The target is a type II toxin-antitoxin system HicB family antitoxin from Aphanizomenonaceae.

Target sequence: MLSLEYYLSLKYPMSIYPEEDGGYTVMIPDLPGCMIQGDNLEEAIENINEARELWIETVYCSGKQQIHTKTYQRWFSLDMRKLAINQALSKRNEVELIKDENTGLKMENERLKIEVEKLRMEMVYKRS

Starting minibinder: SRIPAFAIYDQGKNVVRIKTKDGKRFIIKMEKKFILPEDAFKEVERIVNELGYRLLFWDFLPEN

All structures and binding outcomes here are computed predictions, not measurements.

## Mutant 1

The binder substitutions L56->K and L61->W seem to hurt predicted binding severely. L56 originally rests against target N47, and L61 against target T58 and V59, but the mutant cannot be placed reliably on the target. Either the added charge or the larger ring could be responsible. The starting sequence remains the working design.

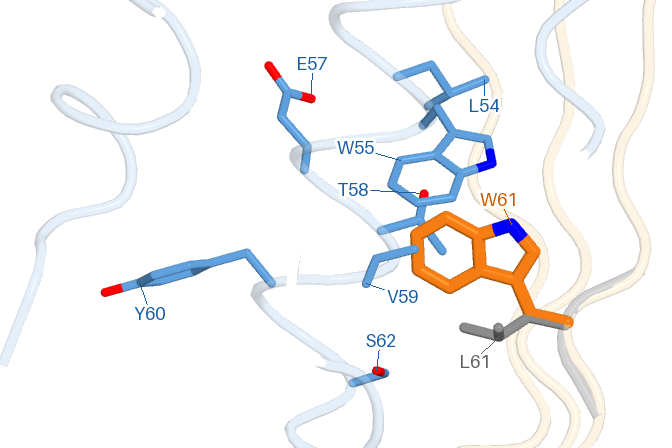
L61->W overlaid on the earlier pose near target T58 and V59, with the old side chain gray, the new one orange and target residues blue. Each close-up shows one of several predicted models, with close polar atoms joined by dashes; a bond that most other predictions lack is treated as absent in the text.

## Mutant 2

With R2->L, the binder is predicted to perform like the working design. Neither side chain makes steady target contact from this loop, and R2 is retained.

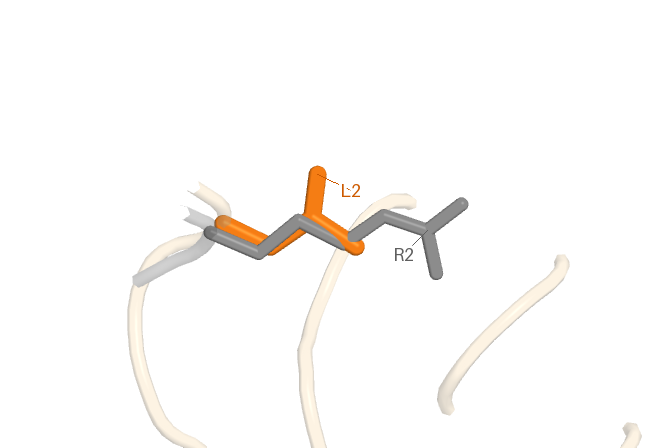
R2->L, with no target residue close enough to draw.

## Mutant 3

The predicted consequence of F6->L with I8->F is greatly weakened binding. On the binder's first strand, F6 lies against target N47, E50 and A51, and I8 against target L54, W55 and T58. The mutant has no dependable pose, suggesting that hydrophobicity alone is insufficient along this target helix and that shape also matters.

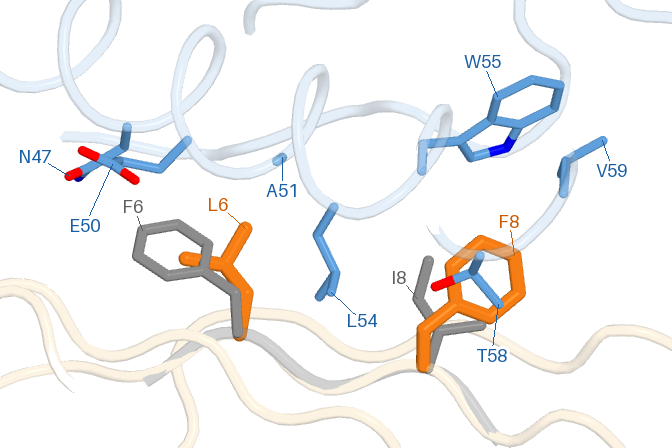
F6->L and I8->F overlaid on the earlier pose beside target N47, A51, L54 and T58.

## Mutant 4

For I8->V with K21->Q, the computed verdict is strongly destabilizing for binding. Binder K21 forms a salt bridge with target E46 and a hydrogen bond to target N47, and neutral glutamine cannot replace the charge pairing. No convincing complex emerges, although this pair alone cannot show which substitution is responsible.

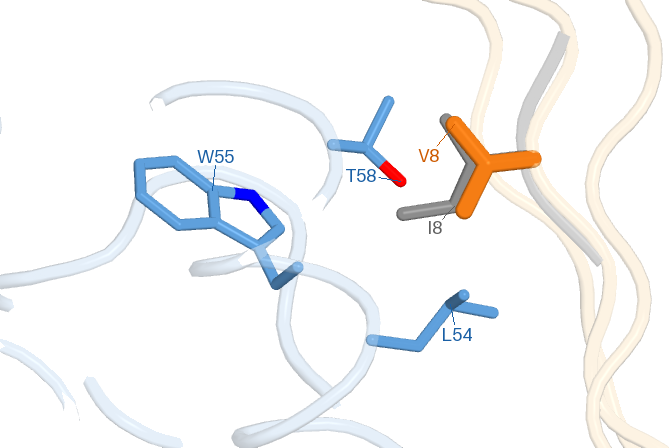
I8->V overlaid on the earlier pose beside target L54, W55 and T58.

## Mutant 5

I8->V alone seems to help predicted binding and enters the working design. Valine keeps the contacts with target L54 and T58 but gives up W55, while binder D10 gains contact with target S62. The smaller branched side chain may fit the helix more comfortably. This result points to K21->Q as the liability in the previous mutant.

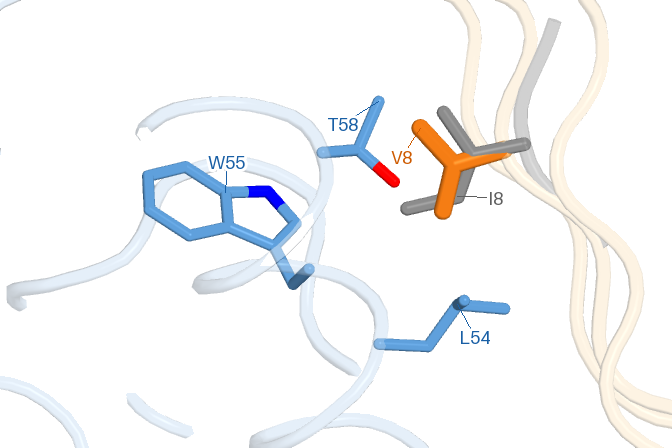
I8->V beside target L54, W55 and T58.

## Mutant 6

With F57->Y, the binder is predicted to underperform the working design. F57, on the fourth strand, contacts target C34, M35, I36 and A51, and tyrosine keeps all but M35. Its hydroxyl may be costly to bury in this largely nonpolar site without a hydrogen-bond partner.

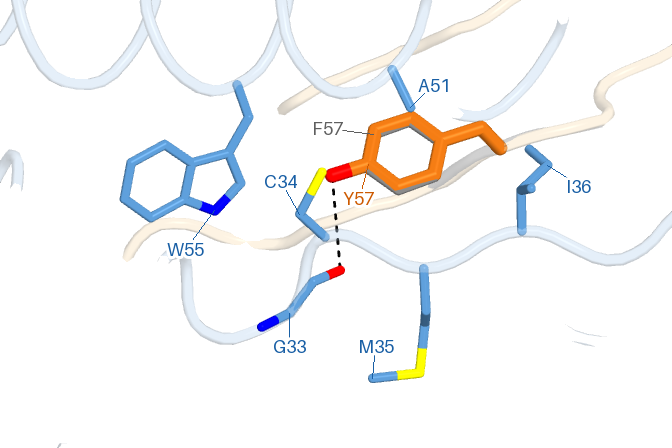
F57->Y near target C34, M35, I36 and A51, with the old binder overlaid on the new pose.

## Mutant 7

Combining F57->Y with P62->A weakens predicted binding. Tyrosine keeps all of phenylalanine's partners here, but binder loop positions 62 and 63 lose their backbone hydrogen bonds to target K64. Removing proline may loosen the loop, although F57->Y is already unfavorable alone.

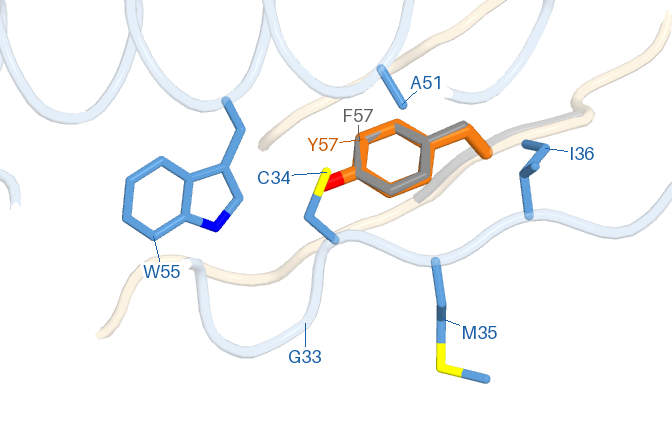
F57->Y beside target C34, M35, I36 and A51.

## Mutant 8

V15->I with F57->Y is computed to be destabilizing for binding. Position 15, on the binder's second strand, makes no steady target contact with either residue, and Y57 retains the partners of F57. The contacts do not explain the loss, though it matches the outcome for tyrosine alone.

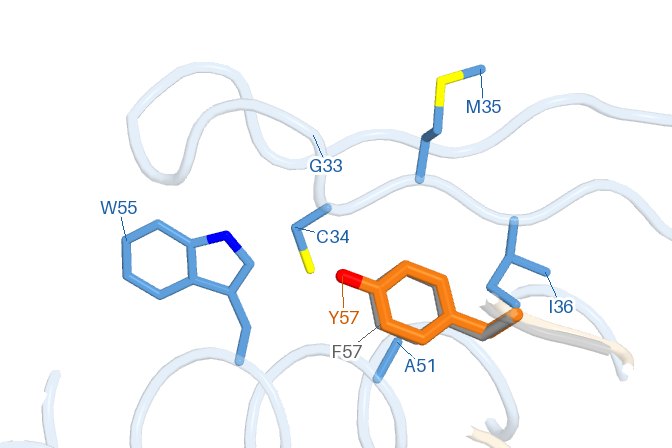
F57->Y among target C34, M35, I36 and A51.

## Mutant 9

K42->R with D59->Y appears to help modeled binding, and both are carried forward. Binder helix position 42 has no steady target contact before or after. On the fourth strand, D59 touches and hydrogen-bonds to target W55, whereas Y59 loses that bond and spreads across target P32, G33 and W55. Binder D10 also loses its contact with target S62. Broader aromatic packing plausibly explains the gain, but neither substitution is tested alone.

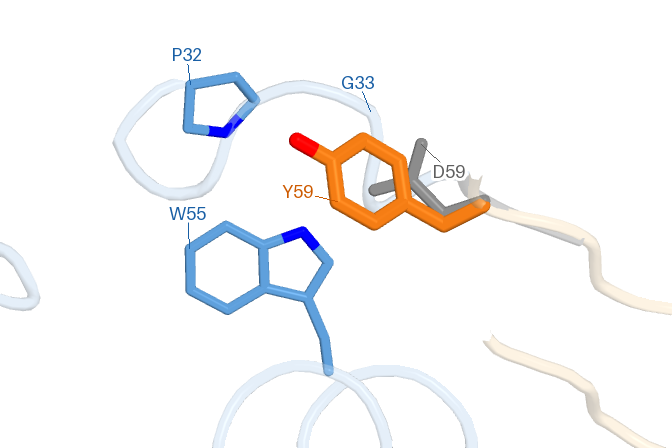
D59->Y beside target P32, G33 and W55.

## Mutant 10

The F6->Y binder is expected to underperform the working design. Tyrosine still lies against target N47, E50 and A51 and adds a hydrogen bond to N47, but binder L56 loses contact with target I36. Accommodating the hydroxyl may disturb neighboring packing more than the new bond repays.

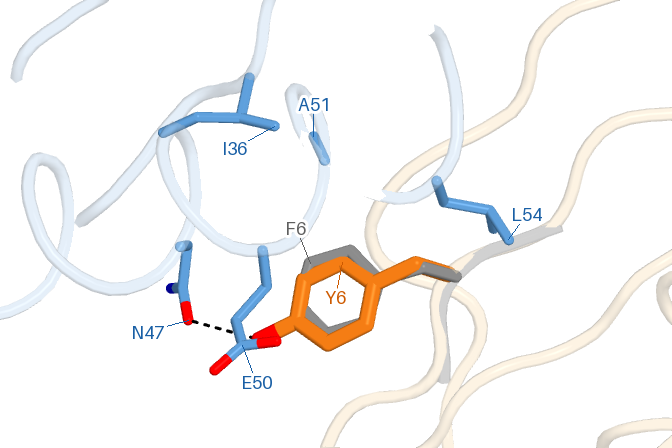
F6->Y near target I36, N47, E50 and A51.

## Mutant 11

F57->Y in the current working design leaves predicted binding about the same. Tyrosine keeps target C34, I36 and A51, adds M35 and hydrogen-bonds to the backbone of target G33. Binder P62 also gains a backbone hydrogen bond to target K64. A partner for the hydroxyl may explain why the earlier penalty disappears, but without a clear gain F57 stays.

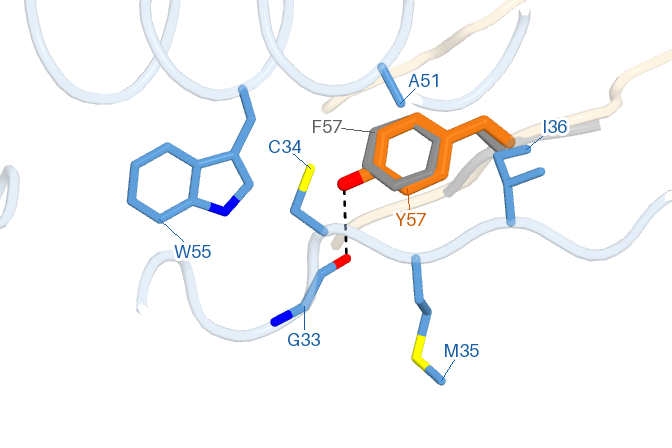
F57->Y beside target G33, C34, M35, I36 and A51.

## Mutant 12

For F6->Y with L56->Q, the predicted verdict is strongly destabilizing. The working design sets F6 against the target helix and L56 against target I36 and N47, while the mutant finds no reliable placement. The loss exceeds that of F6->Y alone, suggesting that a long polar side chain at position 56 adds to the damage.

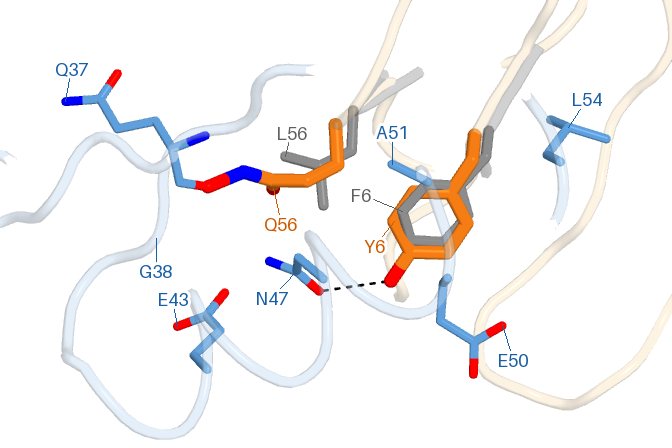
F6->Y and L56->Q near target E43, N47, E50 and A51.

## Mutant 13

K19->D with F57->L seems to hurt predicted binding severely, leaving the binding geometry uncertain. Binder K19 forms salt bridges with target E50 and E53, hydrogen-bonds to the E50 backbone and lies against target L54. Aspartate would probably repel those glutamates, while leucine may underfill the site occupied by F57. Their separate effects are unresolved.

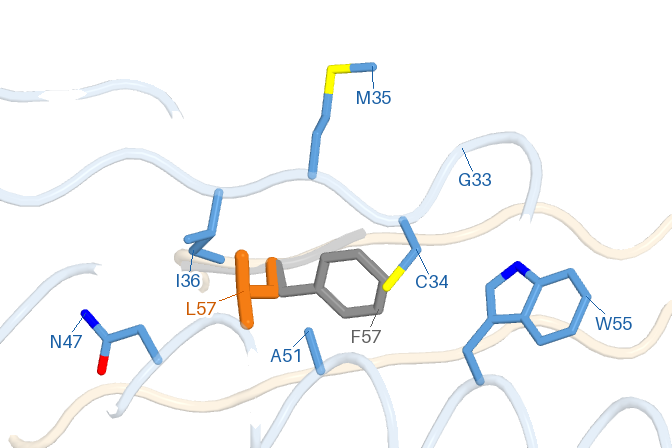
F57->L overlaid on the earlier pose near target C34, I36 and A51.

## Mutant 14

With F41->K and L56->T, the binder is predicted to outperform the working design, which it replaces. Position 41 on the binder helix has no steady target contact in either form, and threonine only grazes target I36 and N47, where leucine packs. The contacts do not account for the improvement, and neither substitution can be credited alone.

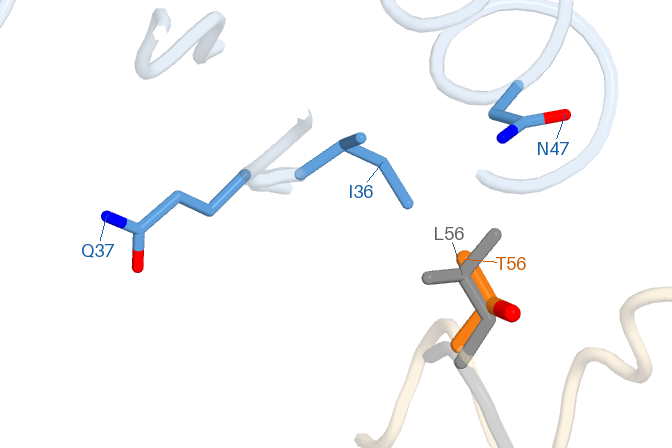
L56->T beside target I36, Q37 and N47.

## Mutant 15

The modeled consequence of A7->V with K19->Y is weakened binding. Binder position 7 only brushes target L54 with either residue. Y19 keeps contact with L54 but loses lysine's salt bridges and backbone hydrogen bond, a likely cost. Binder K13 also loses its hydrogen bond to target C61, and binder R17 its packing against target T58 and C61. New polar contacts, from binder S1 to target D39 and binder R54 to target D39 and E43, apparently fail to compensate.

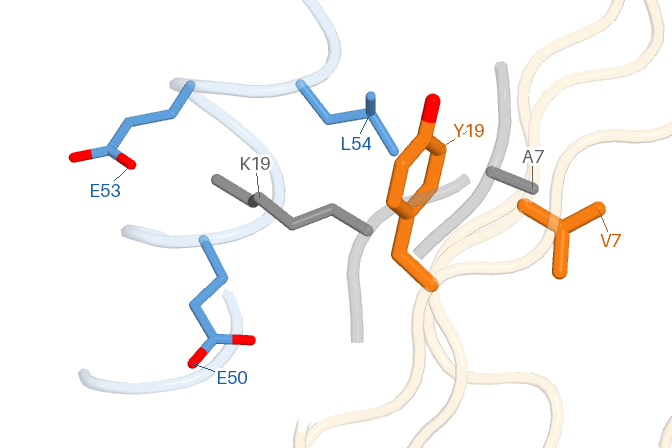
K19->Y and A7->V near target E50, E53 and L54.

## Mutant 16

F6->H is computed to be strongly destabilizing for binding. Phenylalanine covers target N47, E50 and A51, whereas histidine yields no trustworthy pose. Together with the tyrosine result, this suggests that the site prefers a fully nonpolar ring.

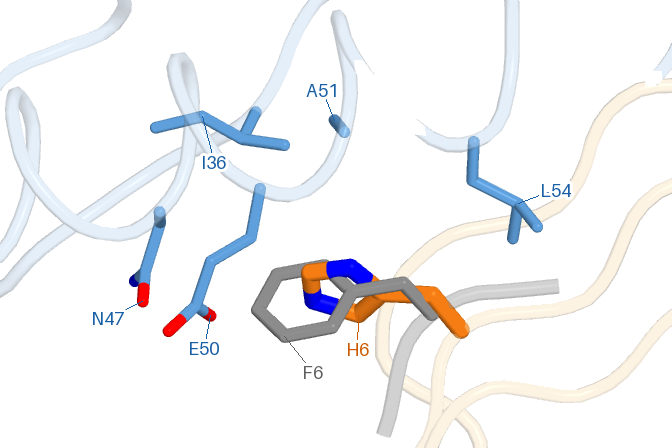
F6->H beside target N47, E50 and A51.

## Mutant 17

Y59->V seems to hurt predicted binding greatly. Valine still touches target G33 and W55, as tyrosine does, and binder D10 and F57 gain contacts with target S62 and M35, respectively. These contacts alone do not explain the loss, but a small branched side chain probably cannot reproduce a ring's broad packing against tryptophan.

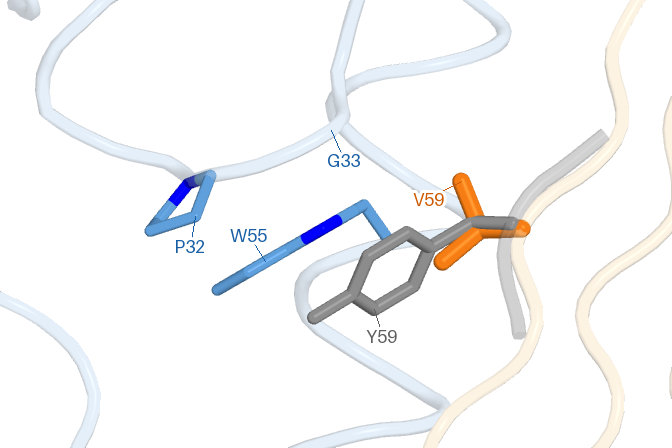
Y59->V beside target P32, G33 and W55.

## Final design and target preferences

The best design is mutant 14, which carries I8->V, F41->K, K42->R, L56->T and D59->Y. Its interface is modeled confidently, and its predicted binding is far better than that of the starting sequence.

Final sequence: SRIPAFAVYDQGKNVVRIKTKDGKRFIIKMEKKFILPEDAKREVERIVNELGYRLTFWYFLPEN

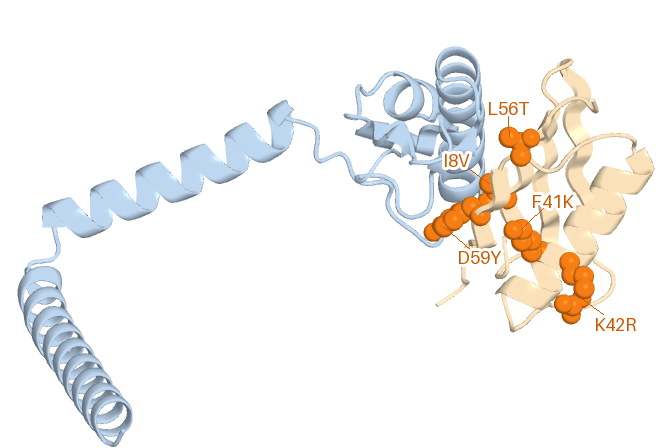
The final complex, with the target pale blue, the binder pale orange and side chains that differ from the start shown as orange spheres.

The predictions favor a closely fitted, largely nonpolar face on the binder's strands. It has phenylalanine at position 6 against target N47, E50 and A51, and compact valine at 8 against target L54 and T58. Phenylalanine at 57 meets target C34, I36 and A51, tyrosine at 59 covers target G33 and W55, and leucine at 61 meets target T58 and V59.

They also favor positive side chains opposite the target's glutamates. Binder K19 pairs with target E50 and E53, and binder K21 with target E46. Binder R25, which is never varied, pairs with target E57.

The changes to avoid, according to the predictions, are a polar ring at binder position 6, valine at 59 and loss of positive charge at 21 and probably 19. Tyrosine at 57 is at best neutral. Evidence from paired substitutions is weaker, but it argues against large rings at 8 and 61 and favors short threonine over long polar side chains at 56.